# Nanobody mutants against a ribosomal subunit interface protein

The target was the ribosomal subunit interface protein from Candidatus Yanofskybacteria.

Target sequence: MKIIISTKNISLDGALEIFVQEKIGGLEKFIGKSSVVEARVEIGLPSKHHRSGMVYRAEVNLKAGGKLLRATCQHEDLRNAIVDVKNELQQQIKKFKEKRGR

Starting nanobody, numbered sequentially along the chain: QVQLQESGGGLVAAGGSLRLSCAASGNTSRIHRMGWYRQAPGKERELVASITRDGSTNYADSVKGRFTISRDNAKNTVYLAMASLKPEDTAVYYCAATERLPGSSDYNQTVIKTYWGQGTQVTVSS

A model of the two together, with the target as the first chain:
């Protein structure tokens, strides 16, 4: 699986990169090995302008088995936004596999 | 395109040692970080160790002092020396390589692309 991480209005340090690899990379095991799999991860702040209560956005588009699975979450904590997107995608993968005959 | 080939996994007794290798091939000139992640059944994938082109390393707390990552830049190969192995080290170990891609300066954008190997099984028996 290939993972593309794009940031917007935030810095991408090694710790954040590793966190994304851990959360999103692990989804590959639920999809299966027979597919060409790509994940596009977009994380950051929607605007450069300061506001009271900054809200981070995470979006993942996952190509697997000829399907595109997409999830988006907003959270005051970027790492929690990533976890929420991962959890949503994991649920979508489960439903996708159930519909294709388990 | 980058392809990764892992080797060196297997079955080993507790307290034993293994050495994993991962060779990168293809268009490897932009790879800036290589490393190992592991995933046990029913668990999330976790970093084990990573190393950058300039030699900076990161280790999971659970493996510090027992595992050593090293890199041969001429061969685009990373090695994981695993010592004092425990049953909880049992997992599929995945090699990962990251390259930095051009981003948009208009969005203060950083873009990286990560390639994964197919994984190699490590089993530590008690």
């Amino acid at each position: 699986m290939k993972i593309i991480i794009s940031t917007k209005n935030i810095s991408l340090d090694g710790a954040l990169e590793i966190f994304v690899q851990e959360k999103i990379g692990g989804l590959e095991k639920f999809i299966g090995k027979s597919s060409v799999v790509e994940a596009r991860v977009e994380i950051g702040l929607p605007s450069k302008h300061h506001r009271s209560g900054m809200v981070y956005r995470a979006e993942v588009n996952l190509k697997a088995g000829g399907k595109l699975l997409r999830a988006t979450c907003q959270h005051e904590d970027l790492r929690n936004a990533i976890v929420d997107v991962k959890n949503e995608l994991q649920q979508q993968i489960k439903k996708f596999k159930e519909k294709r005959g388990r | 395109q980058v392809q990764l080939q892992e080797s060196g996994g297997g079955l080993v007794a507790a307290g034993g040692s293994l050495r994993l290798s991962c060779a990168a091939s293809g268009n490897t000139s932009r790879i800036h970080r290589m490393g190992w992640y592991r995933q046990a059944p029913g668990k999330e994938r976790e970093l084990v160790a990573s190393i950058t082109r300039d030699g900076s390393t990161n280790y999971a707390d659970s493996v510090k002092g027992r595992f050593t990552i090293s890199r041969d830049n001429a061969k685009n190969t990373v090695y994981l020396a695993m010592a004092s192995l425990k049953p909880e080290d049992t997992a599929v170990y995945y090699c990962a390589a990251t390259e930095r891609l051009p981003g948009s300066s208009d969005y203060n954008q950083t873009v990286i692309k990560t390639y994964w190997g197919q994984g190699t099984q490590v089993t530590v028996s008690s």

All structures and binding effects described here were predicted computationally rather than measured.

## CDR3 along the target strand

I112Y, in CDR3, increased predicted affinity greatly over the starting design. Ile112 had hydrogen-bonded backbone to backbone with target Ile5 and rested against Ile5, Leu12 and Glu17. Tyr112 kept the backbone pairing and lay against target Thr7 and Leu12, a surface that plausibly suits a broad aromatic ring. The nanobody also repositioned: its Arg33 reached target Leu12 and Asp13 and its Tyr37 reached Ile18, while its Glu44 lost a salt bridge to Lys86. The gain may therefore reflect the new fit as a whole. This mutant became the reference.

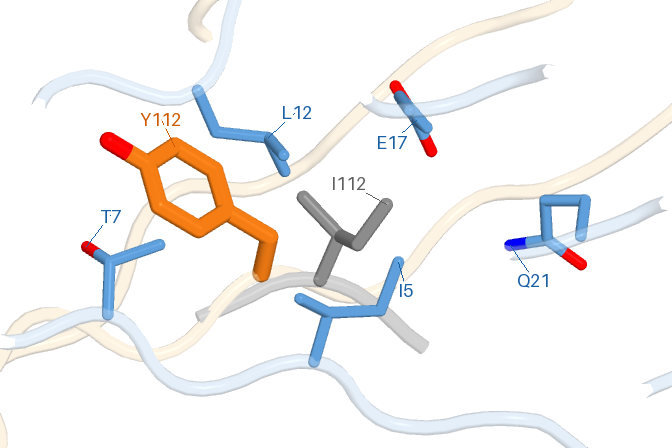
I112Y beside target Ile5, Thr7, Leu12, Glu17 and Gln21, with the old side chain in gray, the new one in orange and target residues in blue. Here and below, any dashes link polar atoms that lie close in one sampled model; the text follows the consensus of the predictions, so the two can differ.

N108Q left computed binding essentially unchanged and was not kept. Asn108 in CDR3 had only grazed target Thr7, Lys8, Asn9 and Lys48, and the longer glutamine made no lasting contact, so little seemed to depend on this amide.

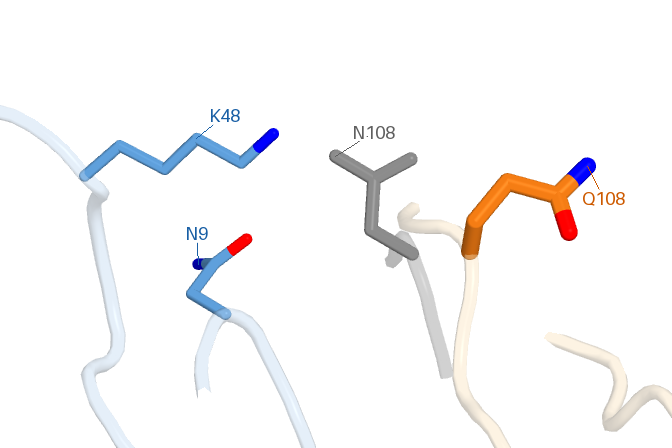
N108Q with target Asn9 and Lys48.

Y112D scored far below the reference. The tyrosine had covered target Thr7 and Leu12, whereas the aspartate mutant could not be placed reliably on the target. A short, charged side chain is probably a poor substitute for a ring on this partly hydrophobic surface.

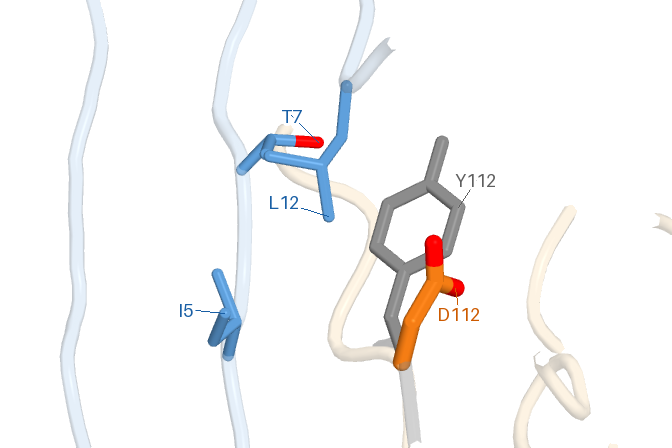
Y112D laid onto the reference pose, with target Ile5, Thr7 and Leu12.

## CDR3 near the target helix

With T98V, predicted affinity decreased. Thr98 in CDR3 had hydrogen-bonded to Glu17 on the target helix, which valine only brushed. Valine has nearly the shape of threonine but a methyl in place of the hydroxyl, pointing to the lost hydrogen bond as the cause.

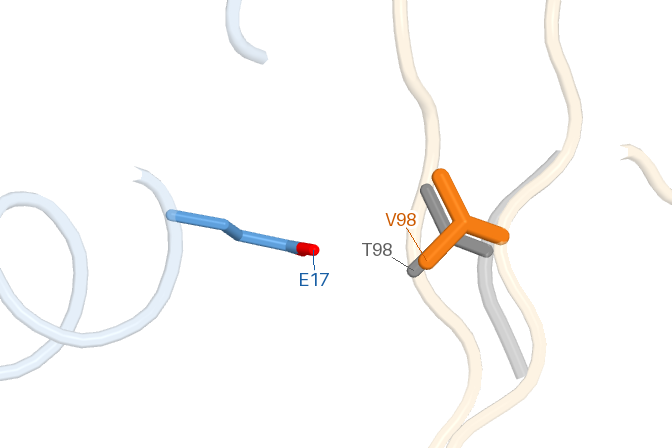
T98V with target Glu17.

T114Y sent computed binding down sharply. In the reference, Thr114 of CDR3 also sat against target Glu17 and hydrogen-bonded to it, but the mutant yielded no dependable model of the complex. Tyrosine retains a hydroxyl, yet holds it much farther out on a ring that may not fit here.

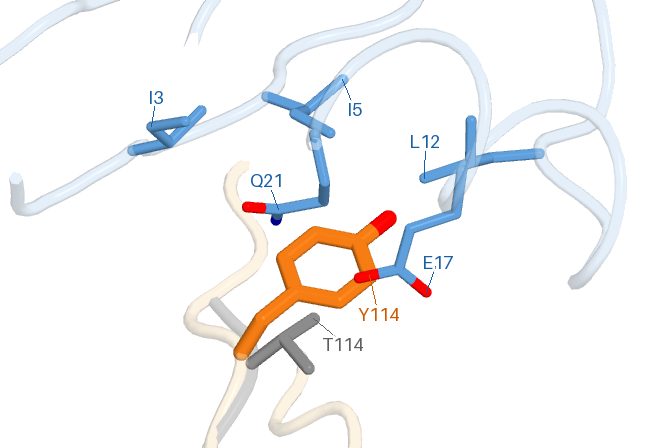
T114Y laid onto the reference pose, with target Ile3, Ile5, Leu12, Glu17 and Gln21.

T98I was expected to hurt binding severely. Like valine, isoleucine could not reproduce the threonine's hydrogen bond and made only marginal contact with target Glu17. The nanobody's Leu47 also lost contact with target Ala15, suggesting that the disturbance extended to the framework.

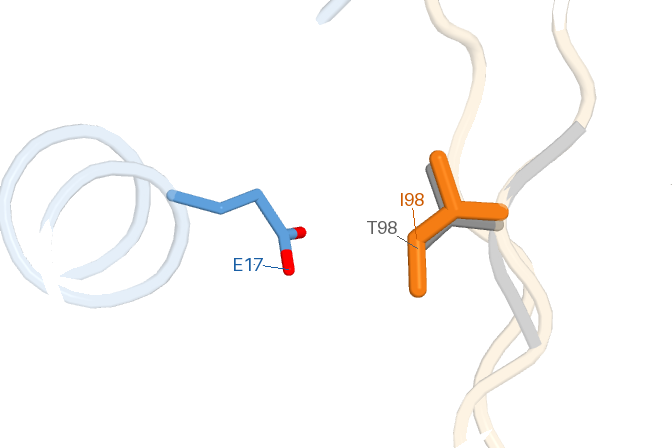
T98I with target Glu17.

## The edges of the interface in CDR3 and CDR2

V111P lowered predicted affinity. Valine and proline at this CDR3 position both skimmed target Ile4, Ile5 and Ser6, and the nanobody's Leu101 and Lys113 even gained contact with Ile4, so the contacts did not explain the result. Proline may have strained the backbone between binder residues 110 and 112, both of which paired with the target strand.

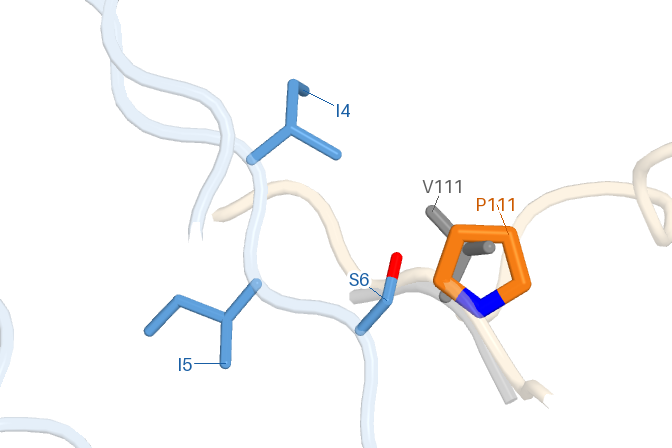
V111P with target Ile4, Ile5 and Ser6.

N58E, in CDR2, raised predicted affinity. Asn58 had been only loosely associated with target Asp13, Gly14 and Ala15. The longer Glu58 settled against Asp13 and Gly14 and hydrogen-bonded to the backbone of Gly14 and Ala15, at the start of the helix. Backbone NH groups are exposed at such a helix end and are good partners for a carboxylate, which apparently outweighed the nearby negative charge of Asp13. The double mutant I112Y+N58E became the reference.

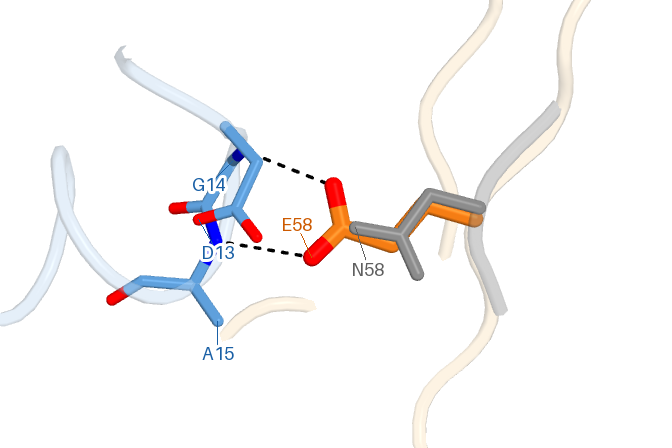
N58E with target Asp13, Gly14 and Ala15.

## CDR3 contacts with helix and strand

T98I, tested on this new reference, scored below it. The hydrogen bond from Thr98 to target Glu17 was lost, and isoleucine formed no persistent contact in its place. The nanobody's Arg33 also lost its salt bridge to Glu17 and its contact with Gly14, and Thr114 no longer rested against Glu17. Thr98 thus appeared to support a wider polar network around this glutamate.

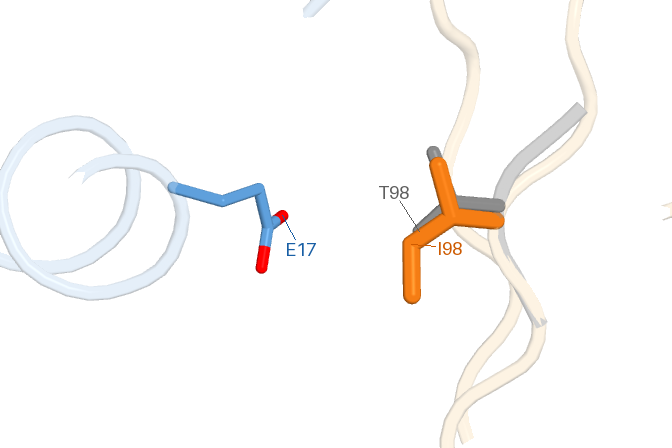
T98I with target Glu17.

Computed binding stayed about level with T110I, and the reference was retained. Threonine and isoleucine made the same backbone-to-backbone hydrogen bond with target Thr7. Because this CDR3 position engaged the target through its main chain, the side-chain hydroxyl was probably dispensable.

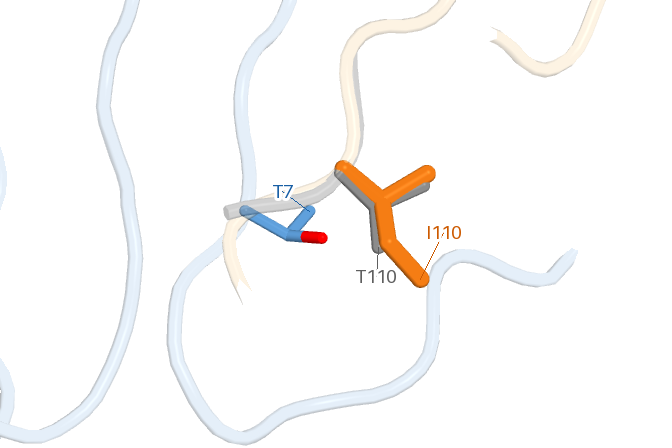
T110I with target Thr7.

Y112P caused a large decrease in predicted affinity, and no binding mode could be assigned with confidence. Proline lacks both the aromatic ring that had met target Thr7 and Leu12 and a backbone NH for strand pairing. It probably compromised the hydrogen bonding to target Ile5 as well as the packing.

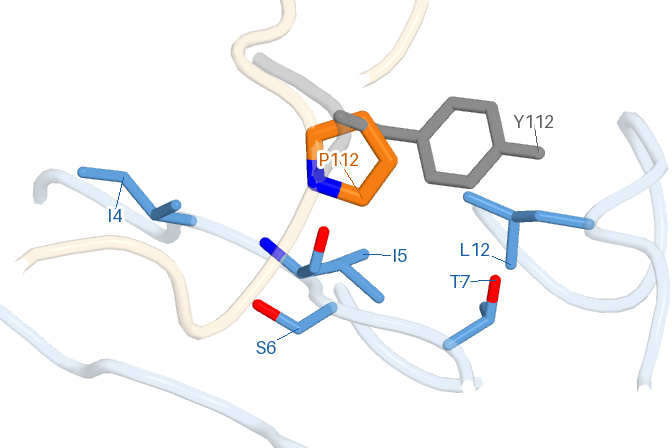
Y112P laid onto the reference pose, with target Ile4, Ile5, Ser6, Thr7 and Leu12.

## CDR1 and CDR2 at the start of the helix

R33E, in CDR1, brought computed binding down. Arg33 had formed a salt bridge with target Glu17, hydrogen-bonded to the backbone of Leu12 and lain across Asp13 and Gly14. Glu33 kept only a glancing contact with Gly14. Reversing the charge probably replaced attraction with repulsion near the acidic Asp13 and Glu17.

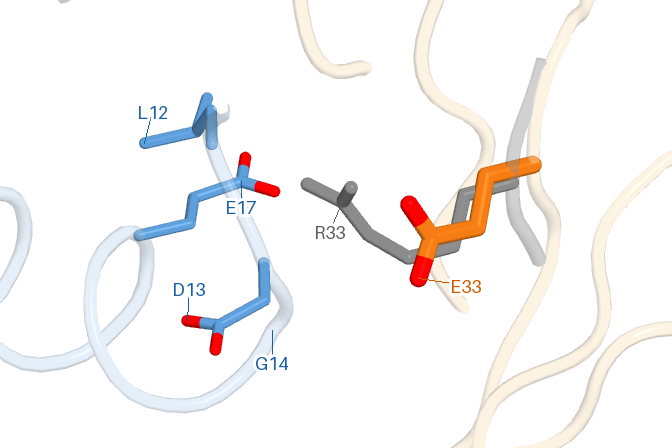
R33E with target Leu12, Asp13, Gly14 and Glu17.

E58V scored well below the reference, a large loss. Glu58 had hydrogen-bonded to the backbone of target Gly14 and Ala15, whereas the short, nonpolar valine did not stay in contact at all. Removing the like charge beside target Asp13 did not compensate. Together with the asparagine result, this suggested that the site rewards a hydrogen-bond acceptor with enough reach.

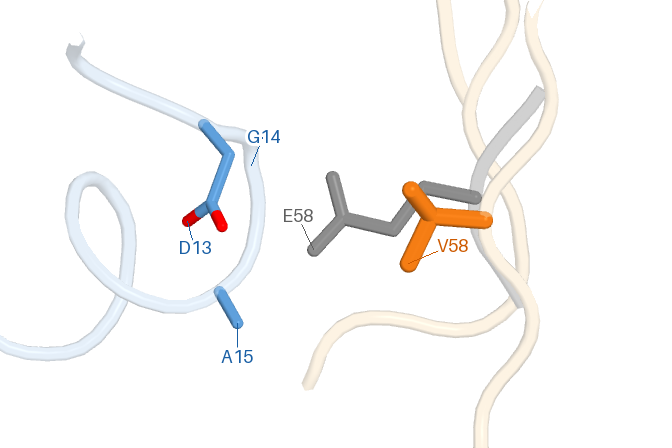
E58V with target Asp13, Gly14 and Ala15.

## CDR3 and the strand region

Predicted affinity fell steeply with Y112E. In place of a tyrosine seated on target Thr7 and Leu12, glutamate left the position of the nanobody uncertain, as aspartate had. The extra length did not help, consistent with negative charge being unsuited to this patch.

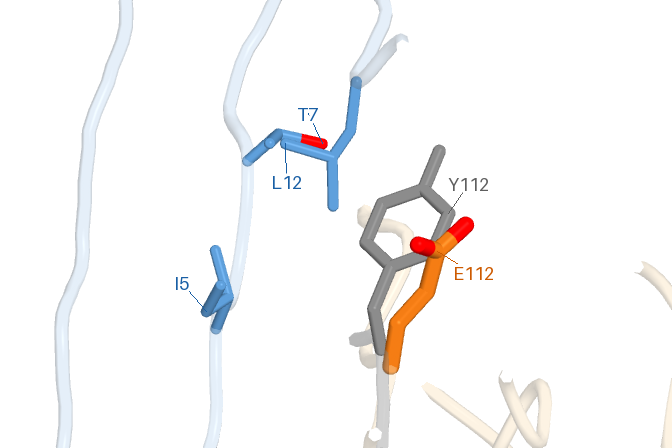
Y112E laid onto the reference pose, with target Ile5, Thr7 and Leu12.

Y107R was expected neither to help nor to hurt appreciably, and was not adopted. Tyr107 in CDR3 had made only faint contact with target Lys8, and arginine found no stable partner. Tolerance of so different a side chain suggested a peripheral position.

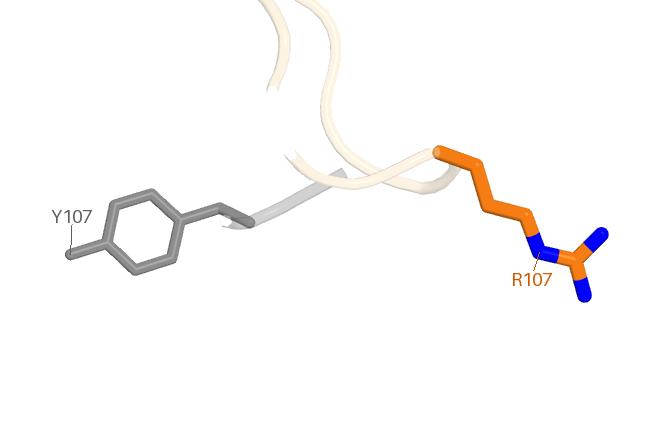
Y107R with the reference nanobody laid onto the mutant's pose, where no target residue is close enough to be drawn.

The reversion Y112I decreased predicted affinity. Isoleucine lost the tyrosine's contacts with target Thr7 and Leu12 and its backbone pairing with Ile5, coming only within grazing distance of Lys2 and Ile4. Binder Thr110 lost its pairing with Thr7, and Thr114 its packing against Glu17, while Tyr107 formed new backbone hydrogen bonds with target Asn9 and Ile10. CDR3 appeared to have slid along the target, suggesting that Tyr112 helped hold it in register. The reference was retained.

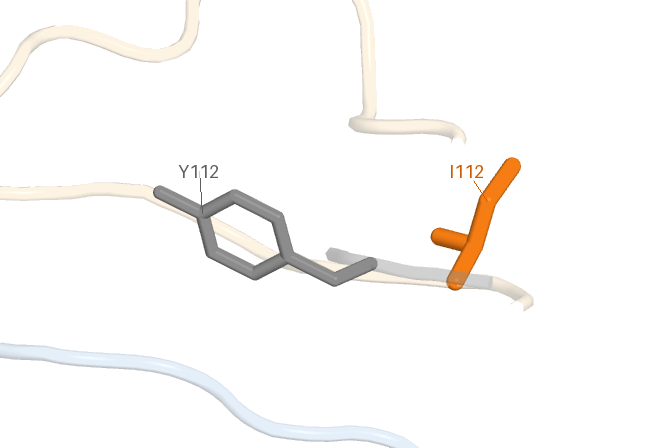
Y112I with the reference nanobody laid onto the mutant's pose, where no target residue is close enough to be drawn.

## The resulting design and the target's preferences

The best design was I112Y+N58E. Its predicted affinity was far above that of the starting nanobody, and its interface was modelled with confidence.

Final sequence: QVQLQESGGGLVAAGGSLRLSCAASGNTSRIHRMGWYRQAPGKERELVASITRDGSTEYADSVKGRFTISRDNAKNTVYLAMASLKPEDTAVYYCAATERLPGSSDYNQTVYKTYWGQGTQVTVSS

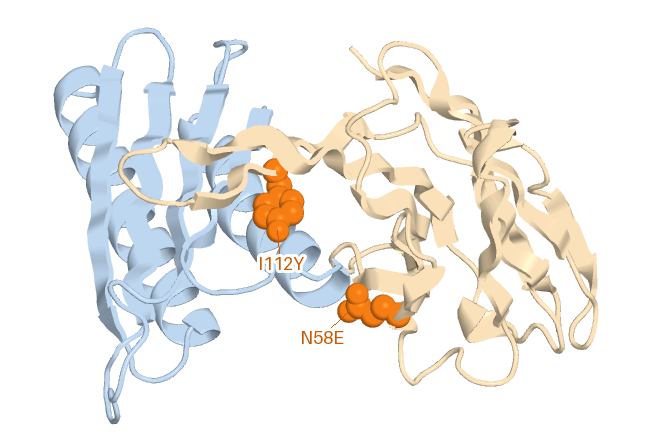
The whole final complex, with the target in pale blue, the nanobody in pale orange and the side chains that differ from the start as orange spheres.

The predictions favored a binder that engaged both the target strand and the adjoining helix. On the strand, binder positions 110 and 112 paired through their backbones with target Thr7 and Ile5, and position 112 did best with an aromatic tyrosine against Thr7 and Leu12. On the helix, the models favored surrounding target Glu17 with a positive arginine at binder position 33 and small, hydroxyl-bearing threonines at 98 and 114. A glutamate at binder position 58 suited the exposed backbone of target Gly14 and Ala15. Framework residues Tyr37, Glu44, Arg45, Leu47 and Trp116 covered the helix from target Gly14 to Lys23, although none was mutated to test its contribution.

Binder positions 107, 108 and 110 each tolerated the one substitution tried, with no predicted gain. The predictions argued against proline at 111 or 112, acidic residues at 33 or 112, a bulky ring at 114, and nonpolar side chains at 58 or 98, where they removed hydrogen bonds to the helix.